Nanobody design against a four helix bundle protein from Coprobacter

The site on this Coprobacter four helix bundle protein poses a problem of mixed chemistry. Its helices display leucine, isoleucine and aromatic side chains among lysines, glutamates and amides, so a binder has to cover nonpolar surface while leaving the polar groups either paired or in water. All structures and outcomes here are model predictions, not experimental results.

Target sequence: MNRKELMLQSQSVTQIATDLIKNTNTPSFTVIFMQQFTNSIITTGGLIDAICMDYASVNTPKRLNTAIEELHKAIHIIQMLSQASAINVTLAKAFFEQSSELLKLILTGIYEFQNKKSPVQQEL

Starting nanobody: EVQLVESGGGLVQPGRSLTLSCAASGFTISNAIMGWYRQAPGKQRELVAAIVVVLNLYADSVKGRFTISRDNAKNSIYLQMNSLRPEDTALYYCALFKFLREGGDVVIITYWGQGTQVTVSS

Predicted complex (target, then binder):
Amino acid sequence: MNRKELMLQSQSVTQIATDLIKNTNTPSFTVIFMQQFTNSIITTGGLIDAICMDYASVNTPKRLNTAIEELHKAIHIIQMLSQASAINVTLAKAFFEQSSELLKLILTGIYEFQNKKSPVQQEL
Amino acid sequence: EVQLVESGGGLVQPGRSLTLSCAASGFTISNAIMGWYRQAPGKQRELVAAIVVVLNLYADSVKGRFTISRDNAKNSIYLQMNSLRPEDTALYYCALFKFLREGGDVVIITYWGQGTQVTVSS
């Protein structure tokens, strides 16, 4: 797993999420959803940071699972607000694209975590 | 026991299409994280496409050409491969990622099929 790439991609998602939050000055019905969205993004970012700092931890599978769940919640909220025409479409699209890139890195990390055995001779 | 069986591989000419299928048994896939990986000779296994709940993910090299889908009624996932290129030649594997709670811990189990060969060549 490229930990630098994972951390940078998580920061990119967080930046787009911050832009969405700033640009959602909206009717009261969206306030609770944007609070939930913010909490999910903060939790995802914190979990990715923890994974990058100690990838060998026994907690890495739990952190990966929770990060996927929280990122999924955030994605679902933005999909719902987009369908209700309550959010900036350009920023929502950017959020989905950057979140997809983050998820691809997470799935690569899961594969590498489970294949931690590295017998030098296996490829020779 | 969870089993994944891939099918639909073959030899095709560049520019043609194939559809890969992965039938799962012993597990209901409706909310599973599943995907397609491929491994060319002498290379590492790489992610091609995946379904993570509501999102379909694609490697940059296949974006716009490949489409992943899920059929919950058939407990299967599919990979539609269009505009095939020689560099798509590989053994294609279906994968299912399962997170299990065991005591206070979470473990990750990945199930793999045996693979289906795709060869793109004149």

Residues are numbered sequentially along each chain, not by an antibody scheme. Each mutant is made from, and compared with, the best design so far, called the parent sequence.

1. I33→V/V52→L/Y58→F/V106→P alters all three binding loops. In the parent sequence, I33 rests on target I68, V52 on target L103, and V106 on target P61 and K62, while the Y58 backbone hydrogen-bonds to target K104. With these substitutions, the binder is predicted to hold the target far less firmly. No reliable pose emerges. Proline may restrict CDR3, or the resized aliphatic side chains may fit poorly, but the four effects cannot be separated.

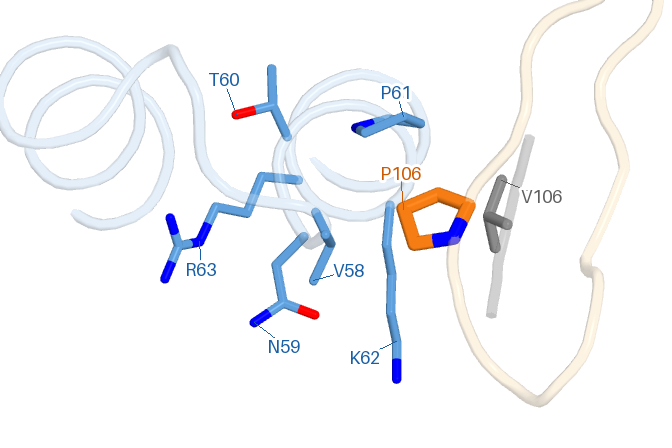
V106→P, laid onto the earlier pose near target P61, K62 and R63, with the old side chain gray, the new one orange and target residues blue. Only one of the repeated predictions is pictured each time, with dashes for its possible hydrogen bonds; the text follows the consensus of the predictions, so the two can differ.

2. L57→Y replaces a CDR2 leucine that lies against target S100, L103 and K104. After this substitution, the binder is expected to roughly match the parent sequence in affinity, and leucine stays. In a shifted pose, tyrosine touches target S100, E101 and K104. Binder N31 gains a backbone hydrogen bond to target H72, while binder Y58 and D60 lose their polar links to target K104, so gains and losses may cancel.

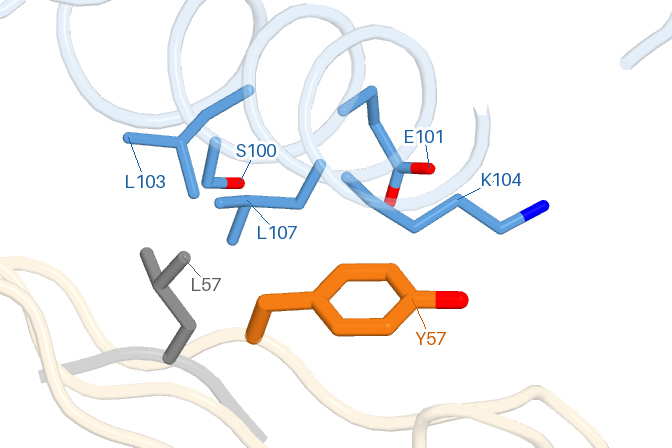
L57→Y beside target S100, E101, L103, K104 and L107.

3. V106→T swaps a methyl group for a hydroxyl in CDR3, where valine contacts target P61 and K62. In the modelled complex, this mutant binds more favorably and becomes the parent sequence. The pose shifts, placing threonine against target N65, T66 and E69, with a hydrogen bond to E69. Further hydrogen bonds join the binder N31 backbone to target H72 and binder Y37 to the target L107 backbone. A hydrogen-bond donor probably suits this polar patch, though the wider rearrangement may contribute.

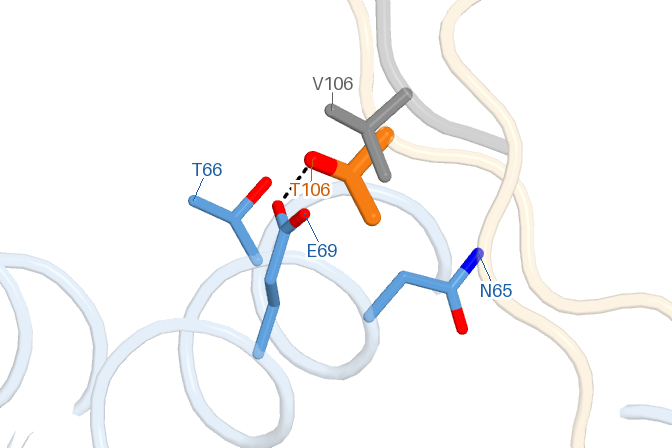
V106→T with target N65, T66 and E69, the old binder laid onto the new pose.

4. Consider T110→I, at a CDR3 threonine that hydrogen-bonds to target Q114. It leaves predicted binding about the same and is not kept. The isoleucine lies against target I110, Y111 and Q114, and the pose moves, undoing the hydrogen bonds that binder N31 and Y37 have just gained. Added nonpolar contact appears to make up for the lost polar bonds and no more.

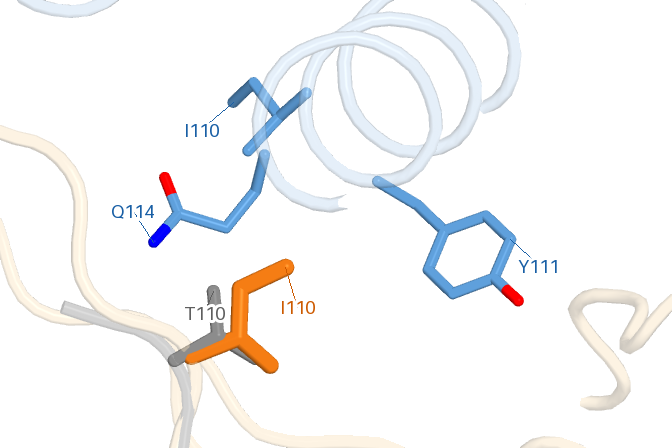
T110→I with target I110, Y111 and Q114, the old binder laid onto the new pose.

5. L57→S puts a small polar residue where leucine now touches target S100 and L103. With serine, the binder is predicted to hold the target about as firmly, so the parent sequence stands. Serine contacts target S100 and K104. Binder I33 picks up target I68 and L103, while binder D60 loses its salt bridge to target K104. Since leucine, tyrosine and serine perform alike, bulk at position 57 seems to matter little here.

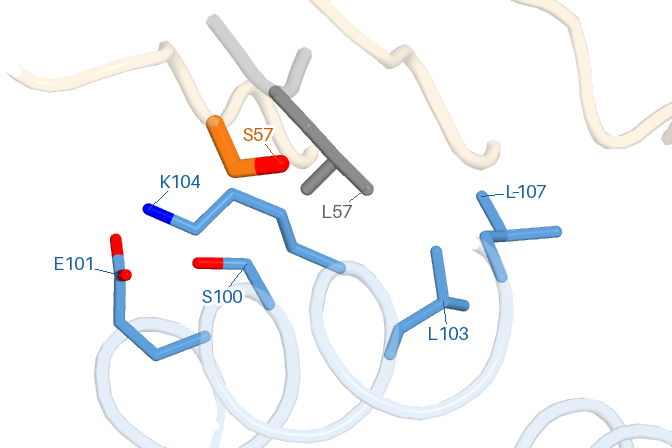
L57→S beside target S100, E101, L103, K104 and L107.

6. Y58→D/F97→N/F99→S/T110→A replaces three aromatic residues and a threonine. Binder F97 covers target L107 and I110, and F99 covers target I68, E69 and H72. The Y58 backbone bonds to target K104, and T110 to target Q114. After these substitutions, the binder shows a large loss in predicted affinity, and the set is dropped. It cannot be placed on the target with confidence. Stripping two rings from nonpolar helix surface is a plausible cause, although neither change is tested alone.

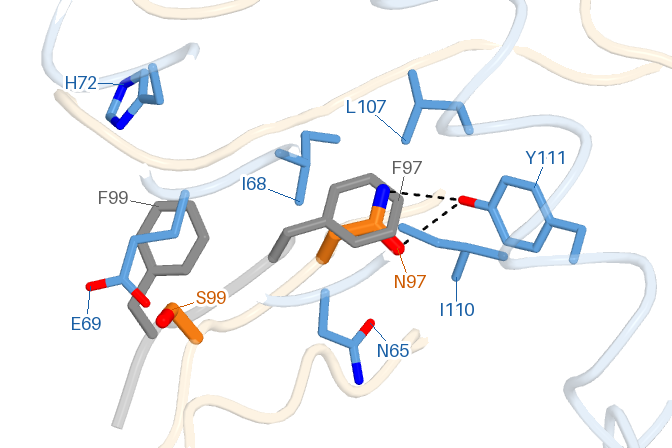
F99→S and F97→N with target I68, E69, H72, L107 and I110 among the surrounding residues.

7. I108→V removes one carbon from a CDR3 side chain that touches target N65 and I68. In the computed complex, the mutant binds more favorably than the parent sequence, and valine is carried forward alongside T106. It keeps the contact with target N65, and its backbone recovers a hydrogen bond to target Q114 seen in the starting design. Binder I33 also regains target I68, though F97 loses target I110. The shorter side chain may let the loop settle into better hydrogen-bonding geometry.

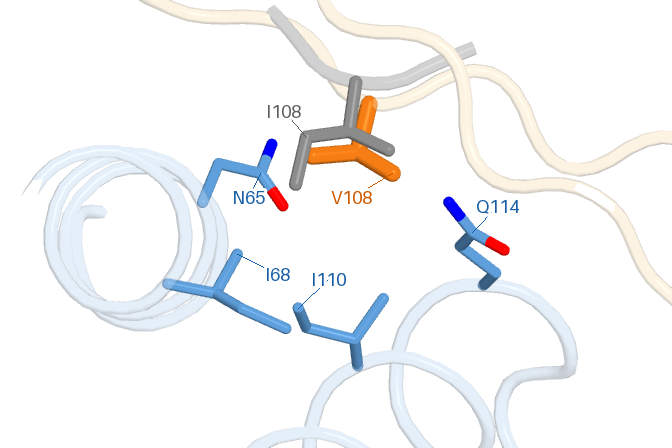
I108→V with target N65, I68, I110 and Q114.

8. Take V53→G/N56→R/L57→S/F97→Y. Binder V53 sits against target H72, I75 and H76, N56 has no steady partner, L57 meets target S100, L103 and K104, and F97 meets target L107. The set helps predicted binding, and all four substitutions join the parent sequence. Serine hydrogen-bonds to the target S100 backbone and tyrosine stays on target L107, while glycine and arginine only graze target Q79 and S100, respectively. Neighboring binder V54 gains a backbone hydrogen bond to target Q79 and contact with target F96, and binder I33 reaches target L107. Smaller side chains may let CDR2 lie closer to the helices, but no single substitution can take the credit.

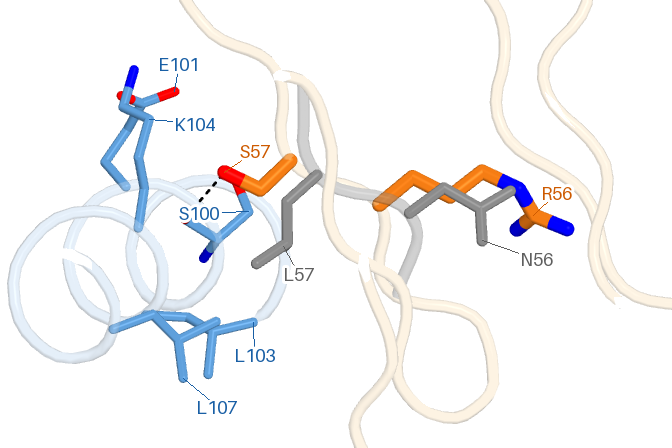
L57→S and N56→R beside target S100, E101, L103, K104 and L107.

9. I33→D introduces a carboxylate in CDR1, where isoleucine nestles among target I68, H72, L103 and L107. With aspartate, the binder is predicted to hold the target far less firmly, and isoleucine stays. A hydrogen bond to target H72 replaces all of that packing, and binder N31 and V54 lose their backbone bonds to the target. The likely cost is drawing a charge out of water into a largely nonpolar patch, which one hydrogen bond cannot repay.

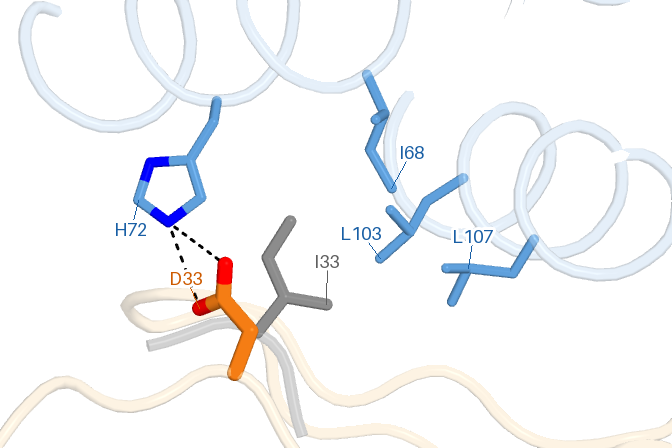
I33→D among target I68, H72, L103 and L107.

10. D105→E lengthens a CDR3 acid that touches target K62 and forms a salt bridge with it. After this substitution, expected affinity is level with that of the parent sequence, which is retained. Glutamate makes the same contact and the same salt bridge. The flexible lysine can probably meet a carboxylate at either length.

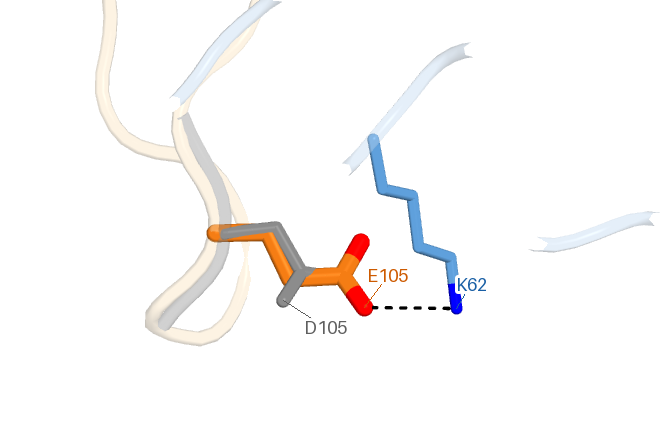
D105→E next to target K62.

11. Y97→F removes the hydroxyl from a ring resting on target L107. In the modelled complex, this mutant binds about as favorably as the parent sequence, and tyrosine remains. Phenylalanine covers the same leucine, which suggests that the ring supplies the useful contact and that F97→Y contributes little to the gain in mutant 8.

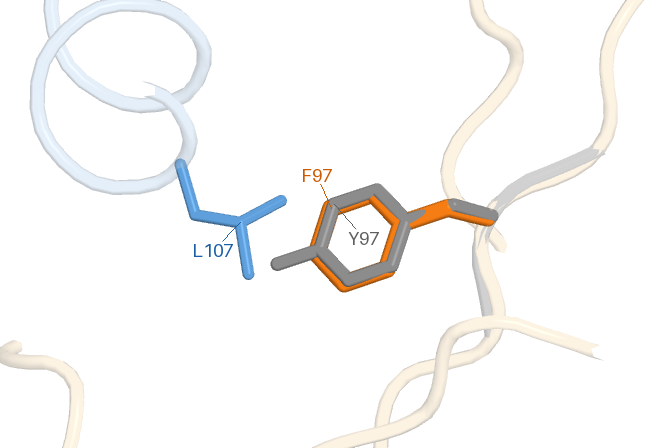
Y97→F next to target L107.

12. Consider T28→D/S57→L/K98→R/T110→I. Binder T28 and K98 make no lasting target contact, while S57 hydrogen-bonds to the target S100 backbone and T110 to target Q114. The combination hurts predicted binding and is set aside. Both bonds give way to packing, with leucine on target S100, L103 and K104 and isoleucine on target I110, Y111 and Q114. Positions 28 and 98 still lack steady partners, binder N31 loses its bond to target H72, and binder L55 leaves target S99 and S100. The lost hydrogen bonds may add up, but the cause is uncertain, since single exchanges at 57 and 110 are neutral in an earlier parent sequence.

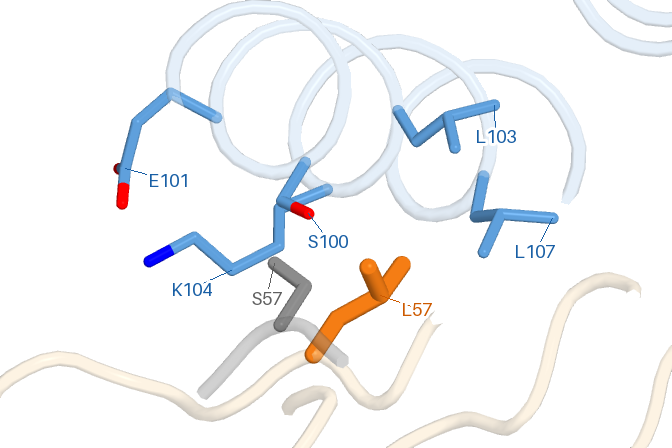
S57→L beside target S100, E101, L103, K104 and L107.

13. V54→P changes a CDR2 residue that lies on target Q79 and F96 and hydrogen-bonds to that glutamine through its backbone. With proline, the binder is predicted to hold the target about as firmly, and valine is kept. Proline preserves both packing contacts, but the hydrogen bond disappears. Either that bond is worth little or a stiffer loop may offset its loss.

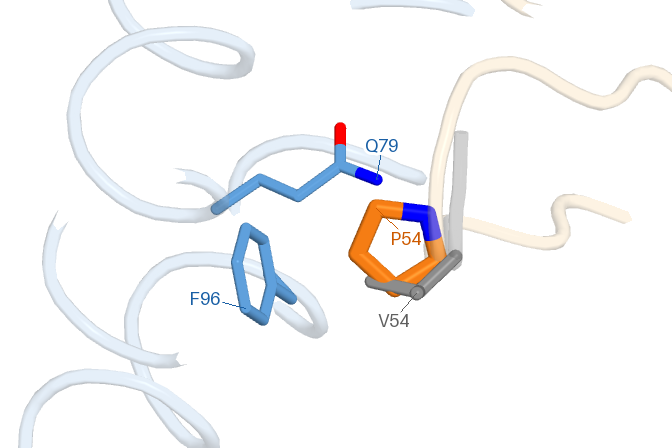
V54→P with target Q79 and F96.

14. T106→H replaces a threonine that touches target N65 and E69, bonding to the first through its backbone and to the second through its hydroxyl. After this substitution, computed affinity is on a par with the parent sequence, so threonine stays. Histidine keeps both hydrogen bonds and lies against target N65 and T66. Together with mutant 3, this suggests that a donor for target E69 matters more than side-chain size.

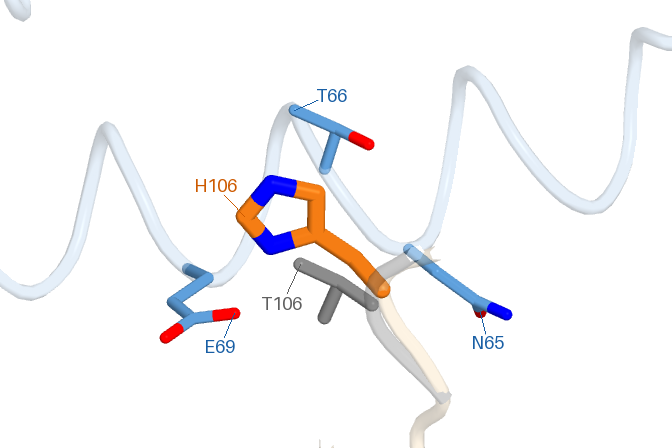
T106→H with target N65, T66 and E69.

15. Y58→H exchanges one ring for another at a CDR2 residue whose backbone hydrogen-bonds to target K104. In the modelled complex, the mutant binds about as favorably as the parent sequence and is not adopted. The bond persists, probably because a main-chain contact depends little on which of these rings is attached.

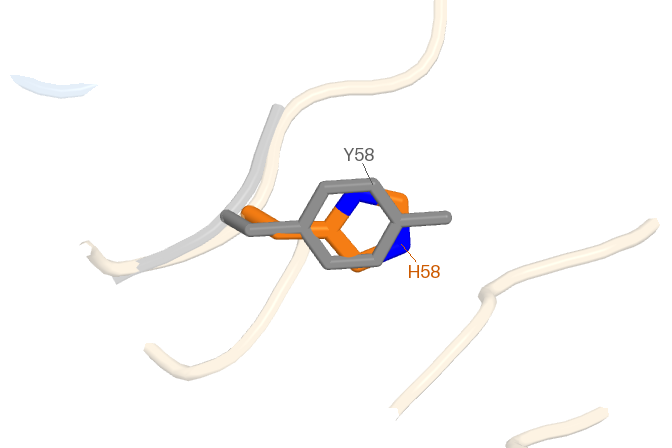
Y58→H, with no target residue close enough to be drawn.

The best design overall is mutant 8, which carries V53→G/N56→R/L57→S/F97→Y/V106→T/I108→V relative to the start. It is predicted to bind far better than the starting nanobody, and its interface is modelled with confidence.

Final sequence: EVQLVESGGGLVQPGRSLTLSCAASGFTISNAIMGWYRQAPGKQRELVAAIVGVLRSYADSVKGRFTISRDNAKNSIYLQMNSLRPEDTALYYCALYKFLREGGDTVVITYWGQGTQVTVSS

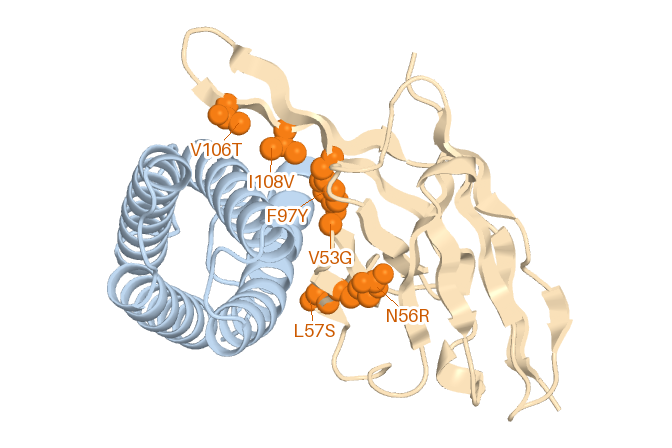
The whole final complex, with the target pale blue, the binder pale orange and the side chains that differ from the start as orange spheres.

The predictions favor a binder with a nonpolar center and polar partners around it. At the center, binder I33 bridges target I68, H72, L103 and L107, flanked by phenylalanine or tyrosine at 97 and phenylalanine at 99. Binder V54 and L55 extend the packing to target F96, and framework Y37, R45 and W112 meet target Y111, though of these only position 54 is varied.

In CDR3, the predictions favor a donor such as threonine or histidine at 106 for target E69, and valine over isoleucine at 108. Either acid at 105 serves for target K62. In CDR2, they favor the combination of G53, R56 and S57, although serine alone brings no gain. Position 54 tolerates proline and position 58 histidine.

The clearest thing to avoid is a negative charge at binder position 33. Replacing the rings at 97 and 99 with small polar residues also looks risky, on the evidence of one combined mutant. Trading the hydrogen bonds at 57 and 110 for larger nonpolar side chains adds contact but brings no predicted gain in affinity.